A minibinder against holo-[acyl-carrier-protein] synthase

The starting design was an 86-residue, three-helix minibinder modelled on holo-[acyl-carrier-protein] synthase from Alphaproteobacteria. Its first helix lay against the target's helices, a long loop followed a strand edge, and its other two helices covered a sheet. All structures and outcomes described here came from computation, and no affinity was measured.

Target sequence: MILGTGIDLLKISRVKKVHDKYGELFEKKILSEDEIKKKTKISLTANKLAKFFATKEAFVKALGSGFTKNISFKDISLKNKLNGKPYIILSDRVQKYLYKKTPRGYKPIINISISDEKDYVVSNVIISFLKK

Starting binder: MRLTPEEREMLREARGGRDVDEPVAPREVFLPEEEIGPLQPYIVRQLLAIARRSGDDDELMRRALDRFERELDRYLRELARRQRRQ

Predicted complex (target, then binder):
Amino acid sequence: MILGTGIDLLKISRVKKVHDKYGELFEKKILSEDEIKKKTKISLTANKLAKFFATKEAFVKALGSGFTKNISFKDISLKNKLNGKPYIILSDRVQKYLYKKTPRGYKPIINISISDEKDYVVSNVIISFLKK
Amino acid sequence: MRLTPEEREMLREARGGRDVDEPVAPREVFLPEEEIGPLQPYIVRQLLAIARRSGDDDELMRRALDRFERELDRYLRELARRQRRQ
């Protein structure tokens, strides 16, 4: 069973221009606190910022809410497993929202696919339910 | 999410002119798990095709993305309807 799907597509060069123009304001608005802490040792490229941005956009579309006063970019942390597979960690508030939409006897599963080609990043998020 | 006017413009610029607070169409679909696996590769291929066709044309990209989202929603609703009949 699928709760929803979300998609997004961004031009990396546009994200680069925005990052050059707004600096930390942009970073602080779109990154979670955990993601901000981890950026100190790894170059925070426009490509990586575009992946964070596009994936969080796709997630809130899949959730069906969009961004609201109670759901923001900071509530969503995008990480990679050791094998490179992306996954999302959610704030308590957003996790509670997702569980309210989850049928009894099921748990939510978030599937993420991110790809880039030349000057583009594409992201798809599918939120589904798996029987316990 | 609360945005100052500067922050709203900043995010709009990153999106190529789309507003961050745009309404998101609600999409609850009930599909068997085996139908989910093939969807992501298909969706990614379609998004990359849109990117290639649109190039630097932000308006074309926006329209193509909106159209694809509507078609994807219709497809998923149709597929879910067929599963319930089985």

Each round mutated the incumbent, the best binder so far. Mutated residues always belong to the binder, and their contact partners to the target.

Round 1 changed Gln40 to Asn. In helix 2, the glutamine had rested on target Asn111, Ser113 and Ile126, hydrogen bonding to Asn124 and the backbones of Asn111 and Asn124. Predicted binding was reduced. Asparagine kept Ser113 and a bond to Asn124 but lost the backbone bonds, probably for lack of reach.

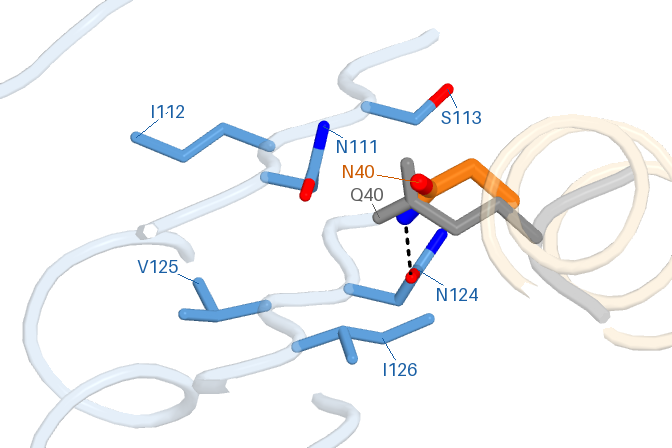
Gln40 to Asn near target Asn111, Ser113 and Asn124, with the old side chain gray, the new one orange and target residues blue. Throughout, dashed lines are the polar contacts of just the one model drawn; the description keeps to bonds found in a majority of the models.

Round 2 combined Leu11 to Phe, Ala14 to Lys, Ala51 to Ser and Leu65 to Lys. The first two had shared target Phe26 and Phe53, the others Leu9. The modelled interface deteriorated sharply. The pose shifted, positions 11 and 14 left Phe26, and both lysines paired with target Asp8, with Lys65 also near the like-charged target Lys61. Salt bridges may have been poor compensation for disturbed nonpolar packing.

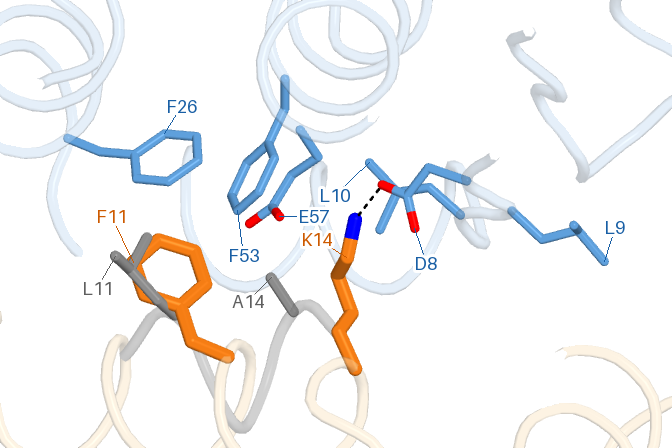
Ala14 to Lys and Leu11 to Phe near target Asp8, Phe26 and Phe53, with the old binder overlaid on the new pose.

Round 3 tried Ala14 to Val alone, where helix 1 met target Val18, Phe26 and Phe53. The mutation was predicted to be neutral. Valine kept those partners and added Leu10, suggesting room for a slightly larger nonpolar group but little reward for it.

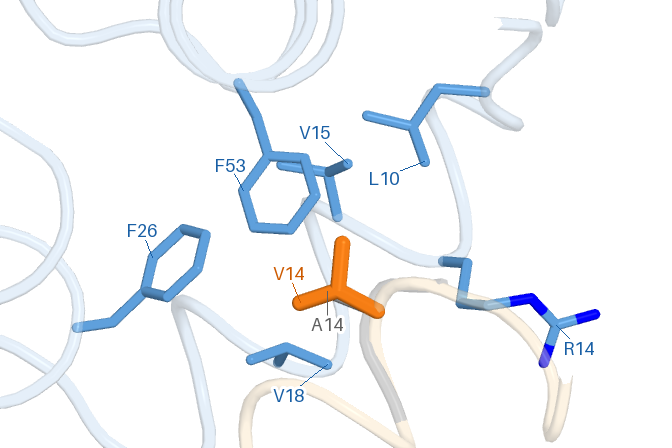
Ala14 to Val among target Leu10, Val18, Phe26 and Phe53.

Round 4 made Glu7 to Tyr, Arg15 to Lys, Leu47 to Gly and Glu69 to Tyr. The charged residues had paired with target Lys29, Glu57 and Lys61, respectively, while the leucine covered Ile7 and Val122. The variant scored below the incumbent. Lys15 bridged both Asp8 and Glu57, but the tyrosines gave up their salt bridges and glycine scarcely reached the sheet, losses that plausibly outweighed the gain.

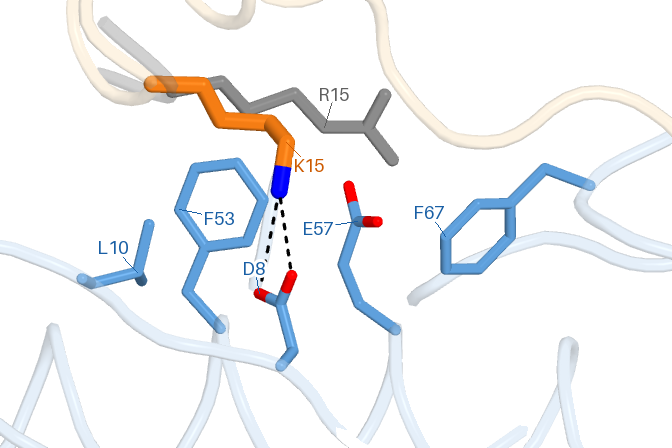
Arg15 to Lys near target Asp8, Phe53 and Glu57.

Round 5 introduced Met10 to Trp, Arg15 to Asn, Leu48 to Tyr and Ala51 to Ile. The methionine had nestled among target Tyr22, Leu25, Phe26 and Lys29, the arginine paired with Glu57, and the others met the sheet. The combination was computed to be unfavorable. Trp10 added Val18 and Tyr48 bonded to Ser115, but Asn15 exchanged a salt bridge for a hydrogen bond, and binder Glu13 lost its bridge to target Lys21. Poorer charge pairing may have been the cost.

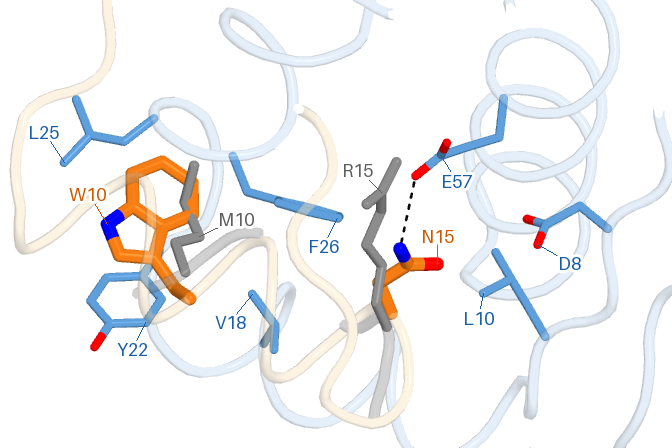
Met10 to Trp and Arg15 to Asn near target Tyr22, Phe26 and Glu57.

Round 6 changed Pro26 to Gly, at a loop position that had only grazed target Gly64. Predicted binding improved, and this variant became the incumbent. Glycine made no lasting contact, so local packing did not explain the gain. A more flexible loop may have let the binder resettle, since helix 3 now reached target Asn111, Ser115 and Glu117.

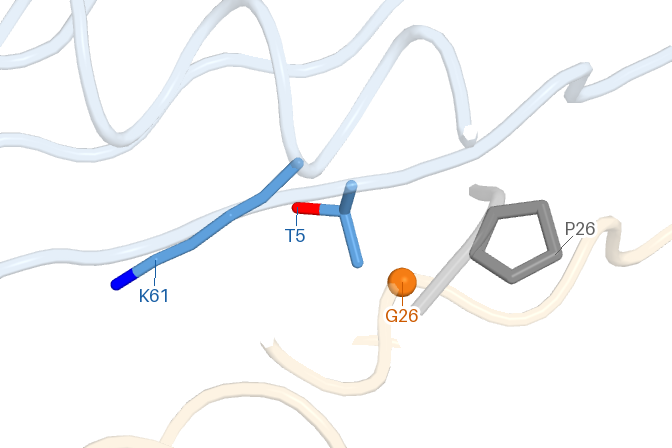
Pro26 to Gly near target Thr5 and Lys61, with the old binder overlaid on the new pose.

Round 7 brought Glu33 to Pro, Ser54 to Ala, Met61 to Leu and Phe68 to Tyr. The first two had little or no contact. In helix 3, Met61 had covered target Leu9 and Tyr120, and Phe68 had spanned Ile7, Ser115, Val122 and Asn124. The set was predicted to be strongly deleterious. Leu61 retained only Leu9 and Tyr68 only Ile7, pointing to thinner coverage of the sheet as a likely cause.

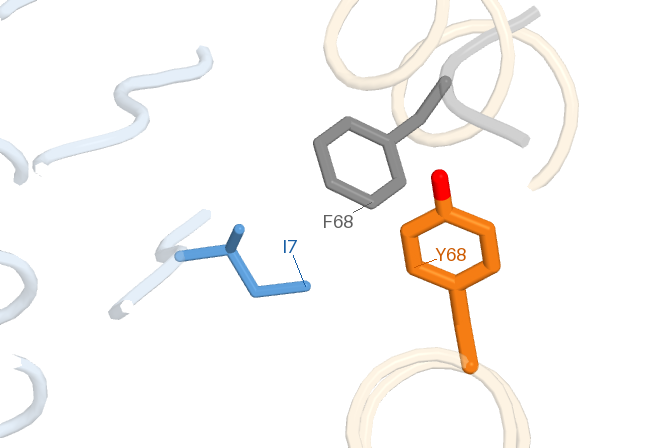
Phe68 to Tyr beside target Ile7, with the old binder overlaid on the new pose.

Round 8 made Met10 to Ile, Gln46 to Arg, Ala51 to Leu and Arg67 to Lys. Met10 had filled its helical site, Gln46 and Ala51 brushed the sheet, and Arg67 held target Glu117 and the Asp116 backbone. The variant scored far below the incumbent. In a shifted pose, Leu51 gained packing, but Ile10 lost Leu25 and Lys29, and Lys67 disengaged. Branched isoleucine perhaps lacked methionine's reach.

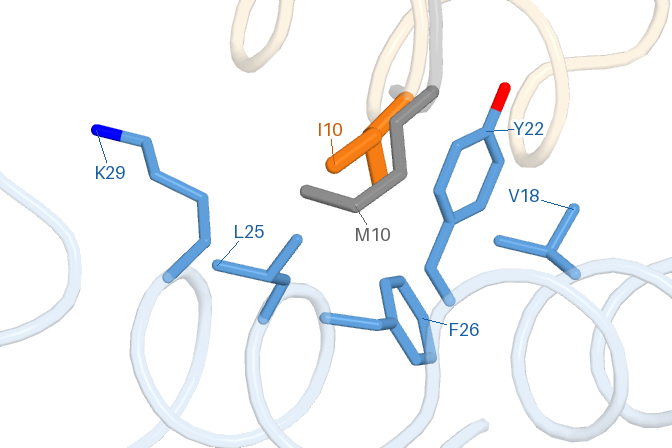
Met10 to Ile near target Tyr22, Leu25, Phe26 and Lys29.

Round 9 combined Val29 to Phe, Ala64 to Lys, Arg67 to Asn and Glu71 to Tyr. The valine had skimmed target Ile2, and the helix 3 residues had met Tyr120, Glu117 and Ser115, respectively. The modelled interface deteriorated. Phe29 gained packing and a backbone bond at Ile2, but the helix 3 replacements all lost their partners, which probably mattered more.

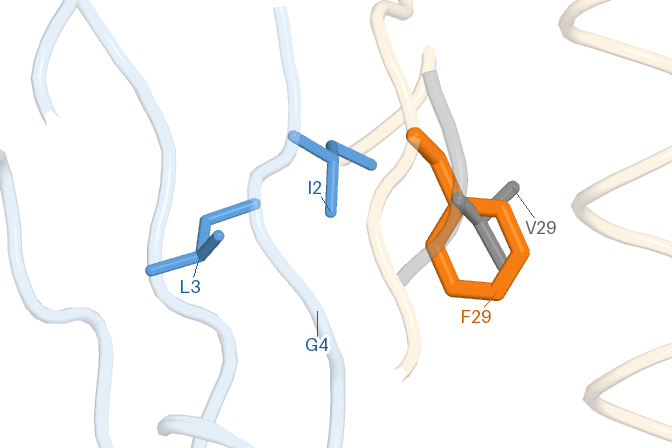
Val29 to Phe along target Ile2, Leu3 and Gly4.

Round 10 tested Met10 to Phe, Glu13 to Tyr, Asp58 to Ser and Met61 to Leu. The first pair had shared target Tyr22, with Glu13 also bridging to Lys21, and the second pair had shared Tyr120. Predicted binding was greatly reduced. The variant could not be placed reliably, leaving the cause uncertain.

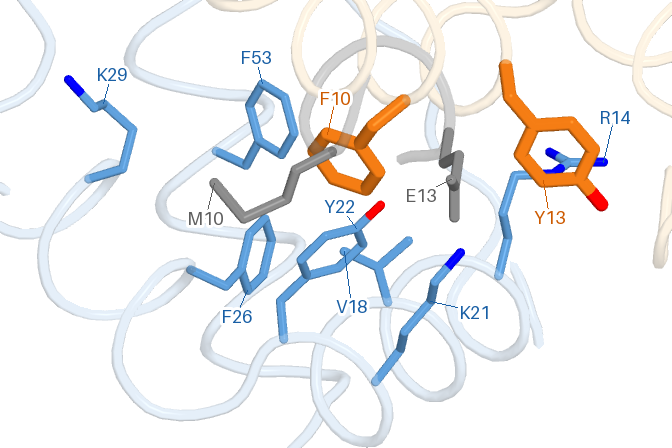
Met10 to Phe and Glu13 to Tyr, overlaid on the earlier pose near target Lys21, Tyr22 and Phe26.

Round 11 changed Met10 to Leu, Val29 to Trp, Ala51 to Asn and Tyr75 to Gln. Met10 had lain against target Tyr22 and its neighbors and Tyr75 against Asn111, while the others made glancing contacts. The result was computed to be highly unfavorable. No dependable pose emerged, so no single lost contact could be blamed.

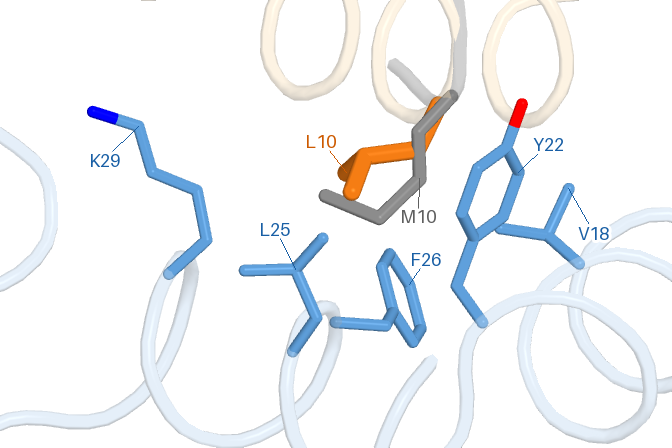
Met10 to Leu near target Tyr22, Leu25 and Phe26.

Round 12 introduced Glu6 to Tyr, Leu39 to Trp, Ile43 to Glu and Leu47 to Met. Glu6 had touched target Tyr22 and Leu25, and the rest formed a nonpolar stripe on helix 2 over residues including Ile2, Thr5, Ile7 and Ile126. This scored far below the incumbent. Its placement was uncertain, but added bulk and charge may have disrupted the stripe.

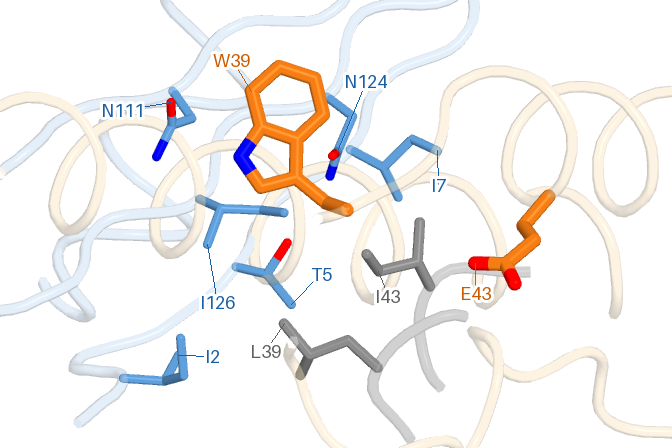
Leu39 to Trp and Ile43 to Glu, overlaid on the earlier pose near target Ile2, Thr5 and Ile126.

Round 13 revisited Gln40 to Asn, in an incumbent whose glutamine had no persistent partner. The mutation was predicted to be deleterious. Asparagine bonded to target Asn124 and touched Ile126, so the contacts did not account for the decline.

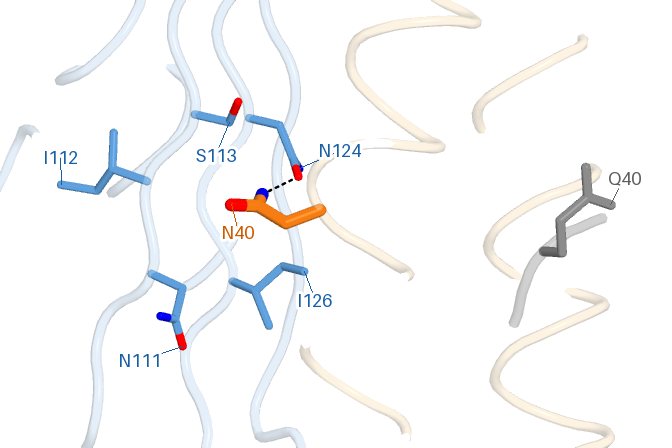
Gln40 to Asn near target Asn124 and Ile126, with the old binder overlaid on the new pose.

Round 14 made Glu33 to Asp, Asp58 to Glu, Ala64 to Gly and Tyr75 to Ser. Glu33 had brushed target Met1, Asp58 and Ala64 had held Tyr120, and Tyr75 had leaned on Asn111. Predicted binding was reduced. None of the replacements made more than a faint contact, which likely loosened helix 3.

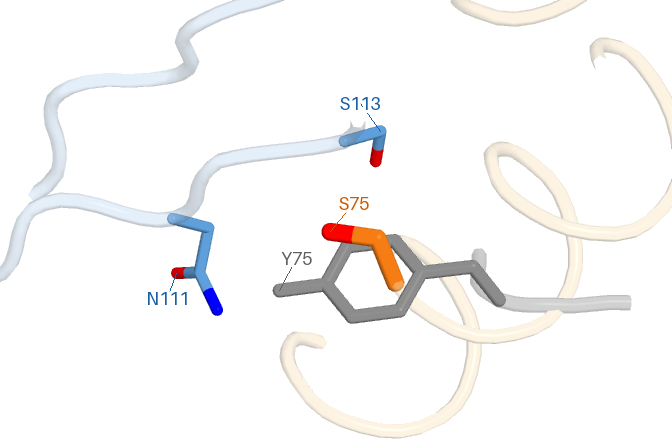
Tyr75 to Ser near target Asn111 and Ser113.

Round 15 changed Ile50 to Phe, where helix 2 rested on target Ile7. The substitution was computed to be very unfavorable. The model found no convincing placement, perhaps because the rigid ring could not fit the isoleucine's space.

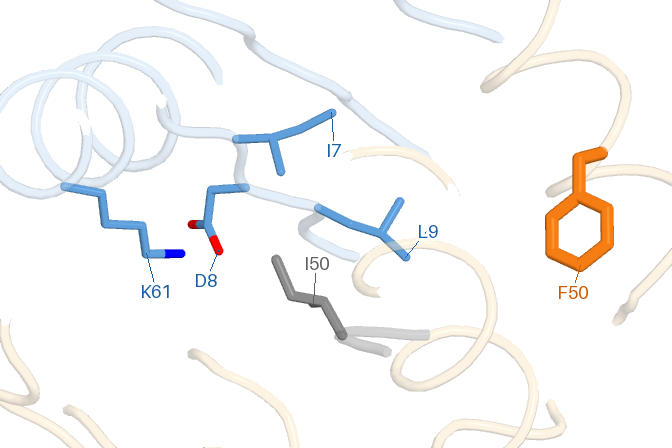
Ile50 to Phe, overlaid on the earlier pose near target Ile7 and Leu9.

Round 16 combined Val20 to Pro, Asp21 to Pro and Arg27 to Glu in the loop with Pro41 to Asp in helix 2. None of the old residues had a stable partner. The modelled interface improved greatly, and all four mutations joined Gly26 in the new incumbent. Pro21 settled against target Glu57, Val60, Lys61 and Phe67, while binder Pro23 met target Ser65 and binder Val24 made a backbone bond to target Gly64. The prolines may have stiffened the loop in a complementary shape, and removing an acid near Glu57 may have helped, though no mutation was tested alone.

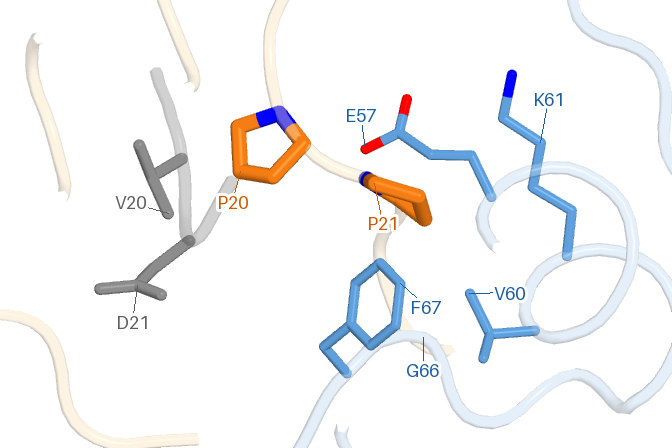
Asp21 to Pro and Val20 to Pro near target Glu57, Val60, Lys61 and Phe67, with the old binder overlaid on the new pose.

Round 17 tried Met10 to Ile, Gln40 to Pro, Ile43 to Val and Val44 to Ser. Met10 had occupied its usual site, Gln40 again bonded to the backbones of target Asn111 and Asn124, and the others lay by Asn124. Predicted binding was much reduced. Ser44 bonded to Ser113 and Asn124, but Pro40 lost Asn111, Ile10 lost Lys29, and binder Met1 left target Phe67. Proline may also have strained helix 2.

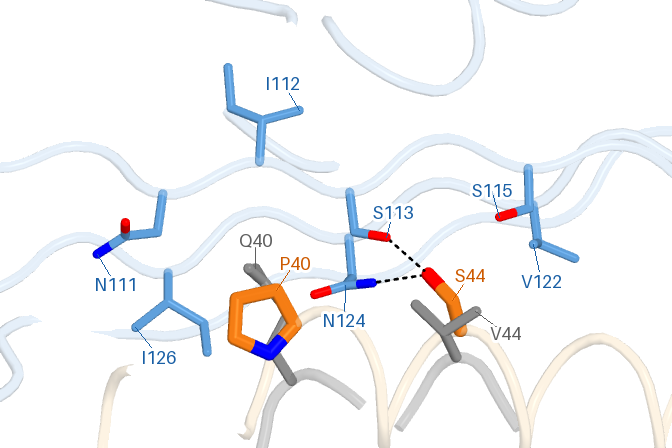
Gln40 to Pro and Val44 to Ser near target Asn111, Ser113 and Asn124.

Round 18 changed Glu28 to Thr, at a loop position touching target Met1. Predicted binding was essentially unchanged, and the incumbent stayed. Threonine added target Phe129, a contact that apparently contributed little.

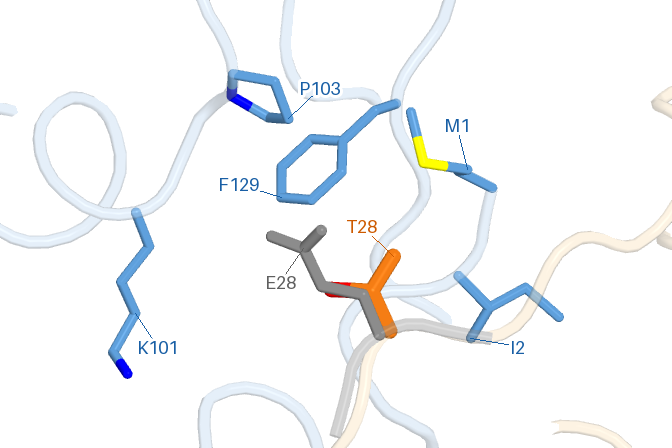
Glu28 to Thr near target Met1 and Phe129.

Round 19 made Glu6 to Arg, Glu13 to Arg, Phe30 to Leu and Gln40 to Met. The glutamates had flanked target Tyr22, with Glu13 bridging to Lys21, while Phe30 grazed target Met1 and Gln40 bonded to the sheet. The set was predicted to be neutral and was not kept. Arg13 placed a like charge by Lys21, whereas Leu30 packed against target Met1 and Met40 spread from Asn111 to Ile126. Added packing may have offset the lost polar bonds.

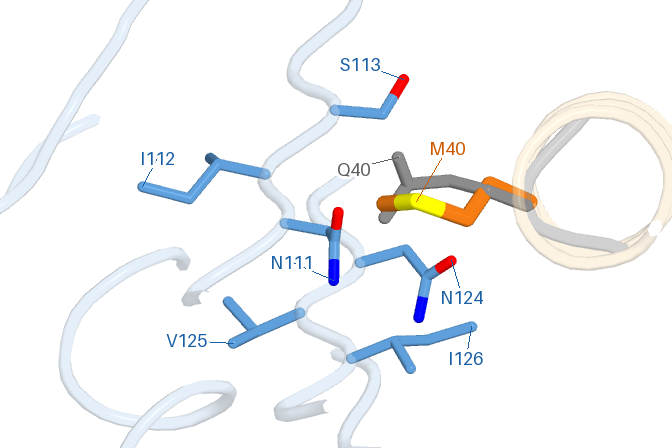
Gln40 to Met near target Asn111, Ile112, Asn124 and Ile126.

The best design was that of round 16, carrying Val20 to Pro, Asp21 to Pro, Pro26 to Gly, Arg27 to Glu and Pro41 to Asp. It scored far above the start, with a confidently predicted interface.

Final binder: MRLTPEEREMLREARGGRDPPEPVAGEEVFLPEEEIGPLQDYIVRQLLAIARRSGDDDELMRRALDRFERELDRYLRELARRQRRQ

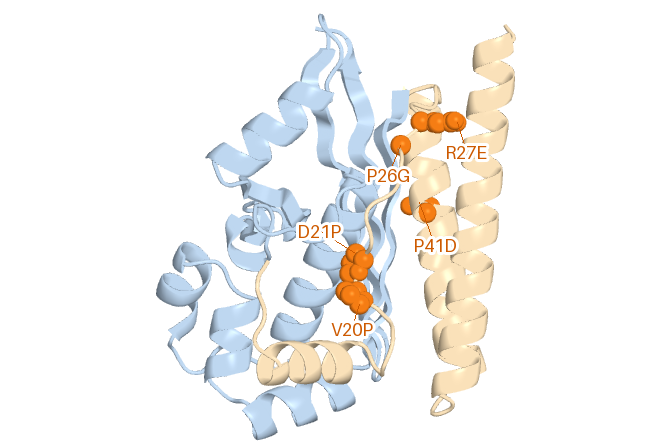
The final complex, with the target pale blue, the binder pale orange and side chains that differ from the start as orange spheres.

The predictions favored two largely nonpolar binder surfaces joined by a well-fitted loop. In helix 1, this meant flexible Met10, aliphatic Leu11 and a small nonpolar residue at 14, facing the patch around target Tyr22, Phe26 and Phe53. Over the sheet, it meant aliphatic residues at 39, 43, 47, 50 and 65, alongside Met61 and Phe68. Position 40 appeared to need a long side chain, glutamine or possibly methionine. Binder Glu7, Arg15 and Glu69 supplied complementary charges to target Lys29, Glu57 and Lys61. The predicted gains came with loop changes, namely glycine at 26 and a set that included prolines at 20 and 21.

The predictions disfavored asparagine at 40 and phenylalanine at 50. With less certainty, because the mutations came in groups, they also argued against replacing Met10, putting charge into the nonpolar patches, and stripping helix 3 of its contacts with the sheet.